# Designing a minibinder for a Cronobacter DUF943 protein

An exposed protein strand poses a mixed chemical problem. Its backbone offers hydrogen bonds that water already satisfies, while the side chains around it range from greasy to charged. A binder has to replace that water and suit those neighbors at once. The site here is such a surface on a DUF943 family protein from Cronobacter, and the binder is a 90-residue miniprotein. All structures and binding outcomes below are computed rather than measured.

Target sequence: LHQNYFTAQILVNDLPLSSSAKIDWWIKNSKPLLDKYHLNDKDIYIFAWGNGYQEEGKADRLCFADVAPPRNCIDKNILMSVSKTRSGKTEYRIDDEIWLQEPGQQPLQIK

Starting binder: QTVFEVGYATNLRDLRKIHEAIREIEREFDVNFDLDVIDELIERLEELLAQYAVRRGSPRNSADRMMFEVARSKLQELQEEADEARRRRQ

Co-folded model of the target and the binder:
């Protein structure tokens, strides 16, 4: 677990379709995840489960050391990133959109 | 909407090095605040990002692009913070 050190990949079955609903899902559901897995200081990348664990093959897949090979890789279907800015805001990226959230406030799309 | 796994990918070594470099700069700002060290570390991060871009061409999928753009945004913030600190030293 220490080797990733500064990022984490979270695999989910599905997220709501719209960007605001994805962010709302994170706001409502993240605290137990962050606490359980000790992720509060990490950049978070959320991927769709898709077809589940597969062999790496020739595809450009993400592979996980803590899953038994050879079926320890997923397709790179990223849904959202969540990171913290130097000023303490939360930044969400969904497709080419960027949203910023000040503590205690609603997220606002800036790009 | 069910969380299946939280894991740490092993084949993102180039991006891991980039993120490690980012955290090193952040720690320097927060702990020692030595601008000469910060400049050196920023230069190293710029080299890592340039190597990543050359090695992979453009990012080939939305995941690689998103992770690269997060790192590039953090570099920009750190450069701005260093520039501001230099102005205050004058």

The starting design pairs a short strand with target Q9 and L11 and rests its helices on the surrounding surface. Each variant is compared with the reference, the best design up to that point. Mutations always refer to the binder.

## The strand and N-terminus

The first variant combines F4V and V6W. Binder F4 touches target V12, N13 and W49, while V6 sits against target I10, Y37 and L39. Predicted affinity is much higher, and this variant becomes the reference. V4 keeps the backbone bond to target L11 and still meets N13 and W49, and W6 has the same partners as the valine it replaces. The large indole may fill that hydrophobic patch more fully, and valine suits a strand, but the credit cannot be divided between them.

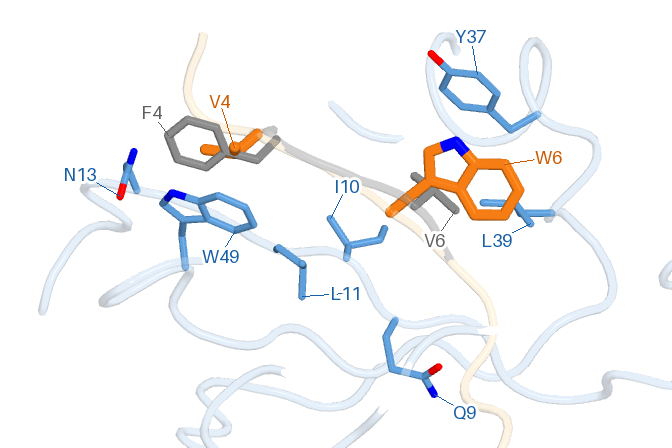
F4V and V6W near target I10, L11, Y37, L39 and W49, with old side chains gray, new ones orange and target residues blue. These views use one predicted model apiece and draw its polar contacts as dashes; a bond that most other predictions lack is treated as absent in the text.

Next come Q1H and V3Q. In the reference, binder Q1 has no stable partner, whereas V3 nestles against target I10, W25 and L33. When both mutations are introduced, predicted binding is greatly weakened. H1 only grazes the target, and Q3 leaves the hydrophobic cluster for target N13 and W49. A polar amide probably suits that cluster poorly, though this pair cannot establish the cause.

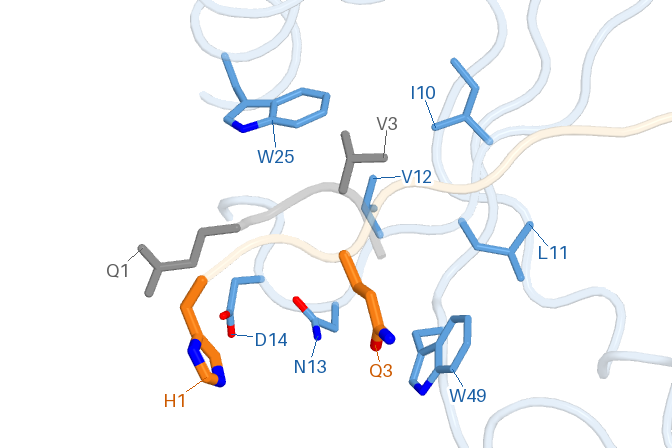
Q1H and V3Q with target I10, V12, N13, D14, W25 and W49.

## The helical contacts

M66L and M67A alter the third helix, where binder M66 lies against target I78, S81 and R93, and M67 against target Y45 and F47. This variant is expected to bind much less strongly. L66 no longer reaches target S81, and A67 loses F47. Long, flexible methionines may fill this surface in a way that shorter side chains cannot, although either mutation could account for the loss.

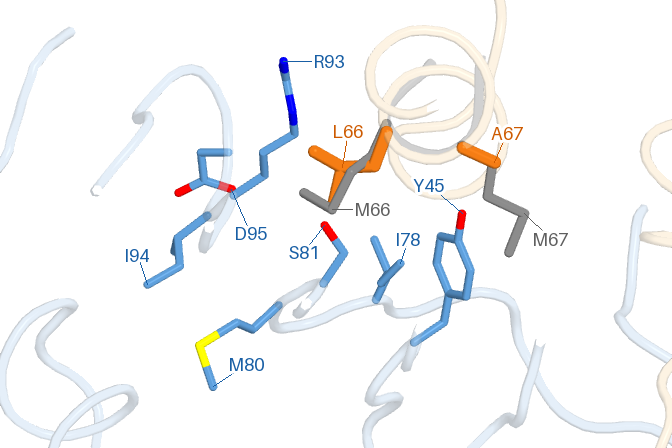
M66L and M67A with target Y45, I78, M80, S81 and R93.

R16E reverses a charge on the first helix, where the arginine rests against target Y5 and F6. It is predicted to improve binding, and it joins F4V and V6W in the reference. E16 keeps both aromatic neighbors and adds hydrogen bonds to target T7 and to the backbone of F6 and T7. Binder H19 also gains a hydrogen bond to target D43. The likely explanation is that a carboxylate can accept bonds from backbone NH groups and a threonine hydroxyl, which arginine cannot.

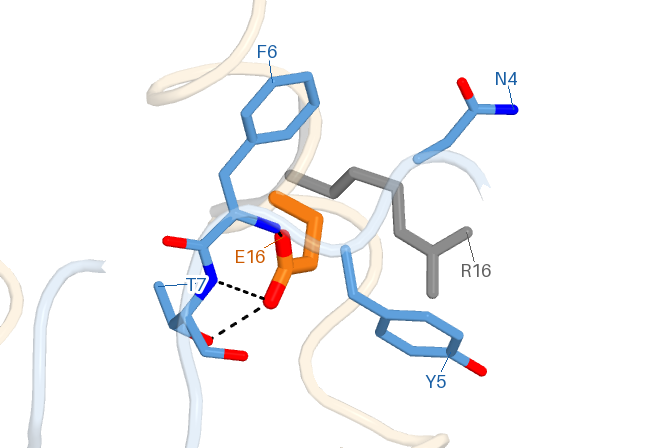
R16E beside target N4, Y5, F6 and T7.

## The strand and its flanking loops

W6Q is paired with H19Q. Binder W6 covers target I10, Y37 and L39, and H19 touches target F6 and T7 while bonding to D43. Predicted affinity is far lower than that of the reference. Q6 bonds to the backbone of target Y37 but loses I10, and Q19 loses D43. The strand pairing also slips, with binder Q1 replacing T2 opposite target N13. Either mutation could contribute.

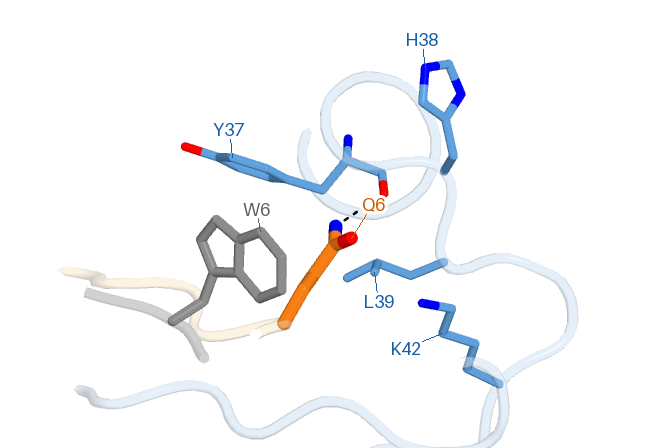
W6Q near target Y37, H38, L39 and K42, with the old binder laid onto the new pose.

V3Q now appears alone, replacing the valine that contacts target I10 and W25. When it enters the reference, modelled binding is sharply weakened. Q3 merely brushes target L11, and the backbone bonds from binder T2 to target N13 and binder V4 to target L11 disappear. The predicted damage therefore does not require Q1H. The valine's hydrophobic contact seems to hold the start of the strand in place.

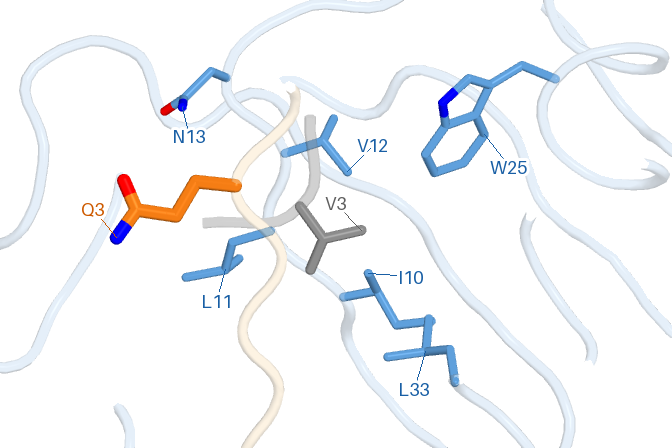
V3Q with target I10, L11, V12, N13, W25 and L33.

Y8S removes a ring just past the strand, where the tyrosine touches target Y5, A8, L39 and K42. The Y8S variant is predicted to bind far less strongly. Serine preserves a backbone bond to target A65 but loses all those other contacts. The backbone bond is apparently not enough, and the ring's broad surface is likely what makes this position valuable.

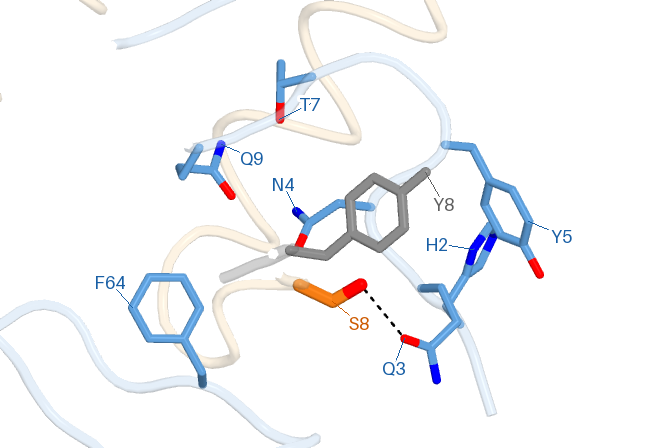
Y8S with target N4, Y5, T7, Q9 and F64.

V3Q and W6Q together replace the side chains that share target I10, with binder V3 also meeting W25 and W6 meeting Y37 and L39. The pair is expected to impair binding severely. Q3 makes only glancing contact, Q6 keeps just target Y37, and backbone bonds to target L11 and N13 are lost. This fits a need for hydrophobic support, although V3Q alone already causes a large predicted loss.

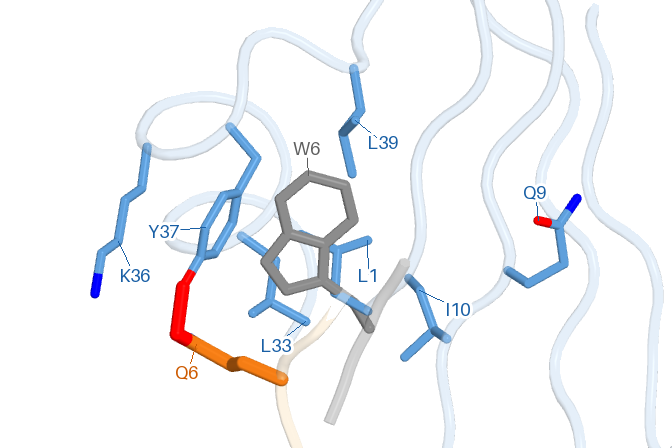
W6Q, in the variant also carrying V3Q, with target I10, L33, Y37 and L39.

E5D shortens a strand side chain that lies against target L11, W49 and Y53. Its predicted affinity is similar to that of the reference, and it is not carried forward. D5 retains the backbone bond to target L11 and trades the side-chain packing for a hydrogen bond to Y53. The exchange may be roughly even, or the backbone may do most of the work here.

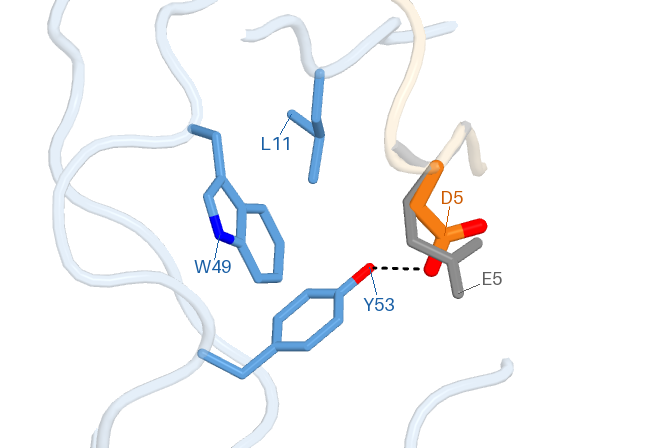
E5D beside target L11, W49 and Y53.

Q1H returns alongside W6Q, changing the unengaged first residue and the tryptophan over target I10, Y37 and L39. With these in the reference, predicted binding is much weakened. H1 skims target N13, Q6 holds only L39, and binder V3 loses target W25. Since Q1 has little to lose, the missing indole is the likelier cause, though the pair does not isolate it.

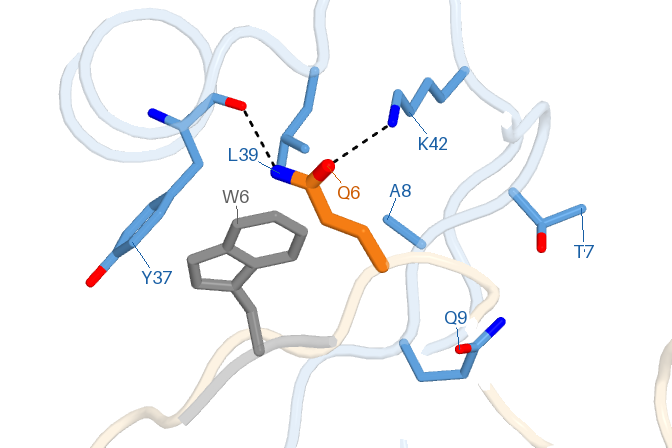
W6Q near target Q9, Y37, L39 and K42, with the old binder laid onto the new pose.

## Polar positions on the helices

E16T and S62E involve separate helices. Binder E16 bonds to target F6 and T7, while S62 has only slight contact with target I78. The variant is predicted to bind much less strongly. T16 loses the hydrogen bonds, presumably because it is too short, and E62 brings a negative charge close to target D95 and D96. Lost bonding and new repulsion are both plausible causes.

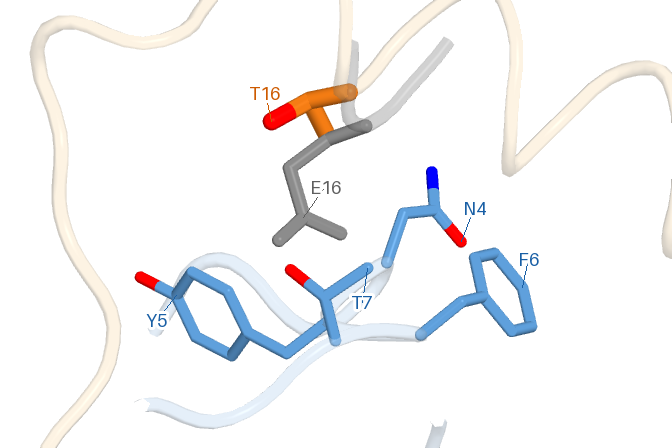
E16T with target N4, Y5, F6 and T7.

E16R restores the original arginine in place of the glutamate bonded to target F6 and T7, while E81Y replaces a salt-bridge partner of target R86. Together they are expected to impair binding greatly. R16 touches only target Y5, and Y81 rests against R86 without a complementary charge. The result agrees with the earlier preference for E16, and the lost salt bridge may add to the cost.

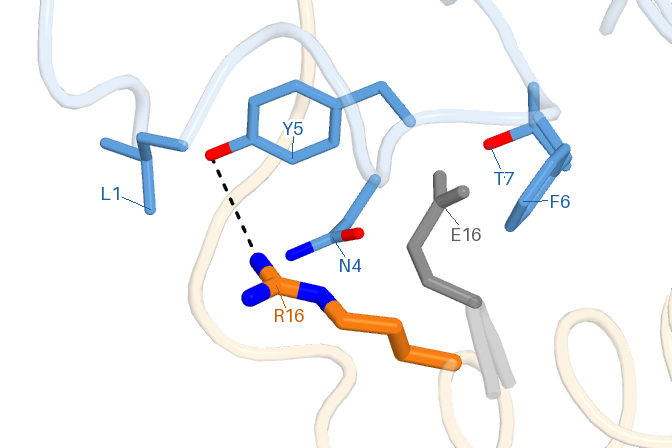
E16R with target N4, Y5, F6 and T7.

S62M and E77F make the third helix greasier. Binder S62 sits at the fringe of target I78, and E77 touches target T85 and R86, bonding to the latter's backbone. Predicted affinity is about the same, so the reference stands. M62 settles against target I78 and D95, while F77 finds no lasting partner. Either the E77 contacts matter little or the methionine makes up for them.

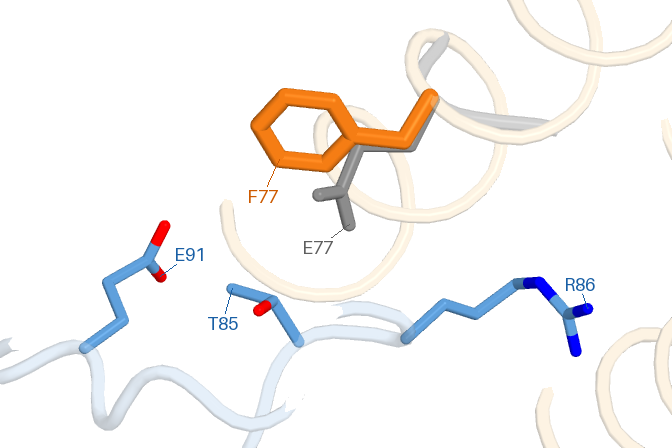
E77F, in the variant also carrying S62M, near target T85, R86 and E91.

## The rim and the strand

T2V is combined with E77M. Binder T2 touches target V12 and W25 and pairs with the backbone of N13, while E77 meets target T85 and R86. When both are introduced, computed binding is greatly weakened. M77 hardly reaches the target. V2 keeps its packing, but the strand slips so that binder Q1 pairs with target N13 and V3 with target L11. Because losing E77 is tolerated alongside S62M, T2V is the likelier cause, perhaps because a hydrophobic residue here favors the shifted alignment.

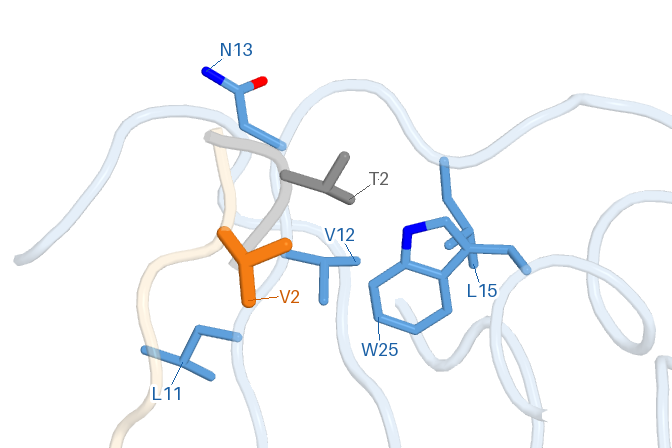
T2V with target L11, V12, N13, L15 and W25.

L12H and R56W change a leucine against target L62 and an arginine that forms a salt bridge with target D60 but lies near positively charged K76. This variant is expected to bind about as strongly as the reference, and it is not kept. H12 retains target L62 and adds a hydrogen bond to K76, while W56 has no consistent contact. Removing the arginine removes both an attraction and a repulsion, which may roughly cancel.

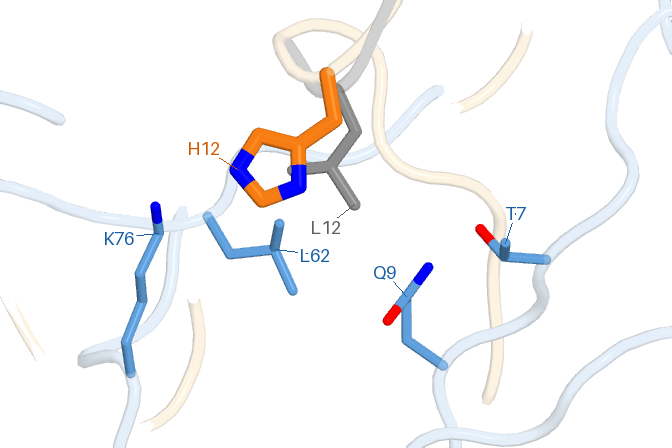
L12H with target T7, Q9, L62 and K76.

W6Q on its own replaces the indole lying across target I10, Y37 and L39. It is predicted to impair binding severely. Q6 still touches target Y37 and L39 but loses I10, and binder T2 and V3 both come away from target W25. The mutation is thus enough to explain the losses in its earlier combinations. Tryptophan appears to steady the neighboring residues as well as cover its own patch.

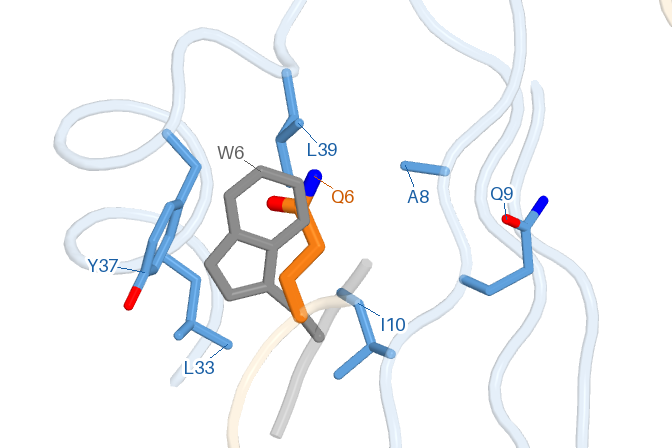
W6Q with target Q9, I10, L33, Y37 and L39.

## What this target wants

The best design carries F4V, V6W and R16E. It is predicted to bind far better than the start, with a confidently modelled interface.

Final binder: QTVVEWGYATNLRDLEKIHEAIREIEREFDVNFDLDVIDELIERLEELLAQYAVRRGSPRNSADRMMFEVARSKLQELQEEADEARRRRQ

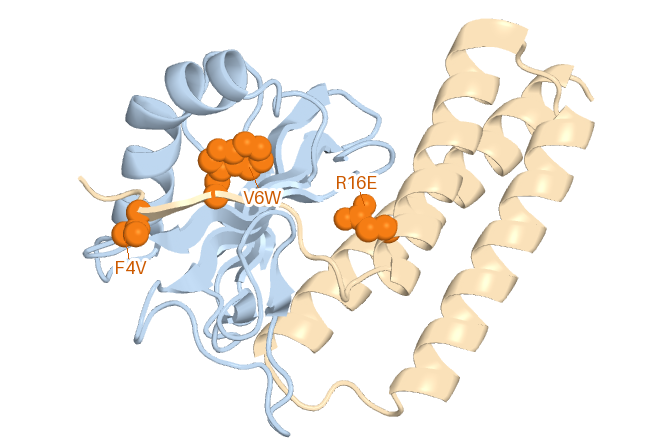
The whole final complex, with the target pale blue, the binder pale orange and side chains that differ from the start as orange spheres.

The predictions favor a binder strand paired with target Q9, L11 and N13 and supported by hydrophobic side chains. That means valine at binder position 3 against target I10 and W25, tryptophan at 6 over target I10, Y37 and L39, and tyrosine at 8 against target Y5, L39 and K42. On the first helix, they favor glutamate at 16 to accept hydrogen bonds from target F6 and T7.

Paired mutations give weaker support for V4 and for keeping T2, the methionines at 66 and 67, and the salt bridge from binder E81 to target R86. Binder position 5 accepts either acidic residue, and positions 12, 56, 62 and 77 tolerate some paired changes.

The clearest things to avoid, by these predictions, are glutamine at 3 or 6, serine at 8 and arginine at 16. Added negative charge near target D95 and D96 is also suspect, as is any change that shifts the strand out of register.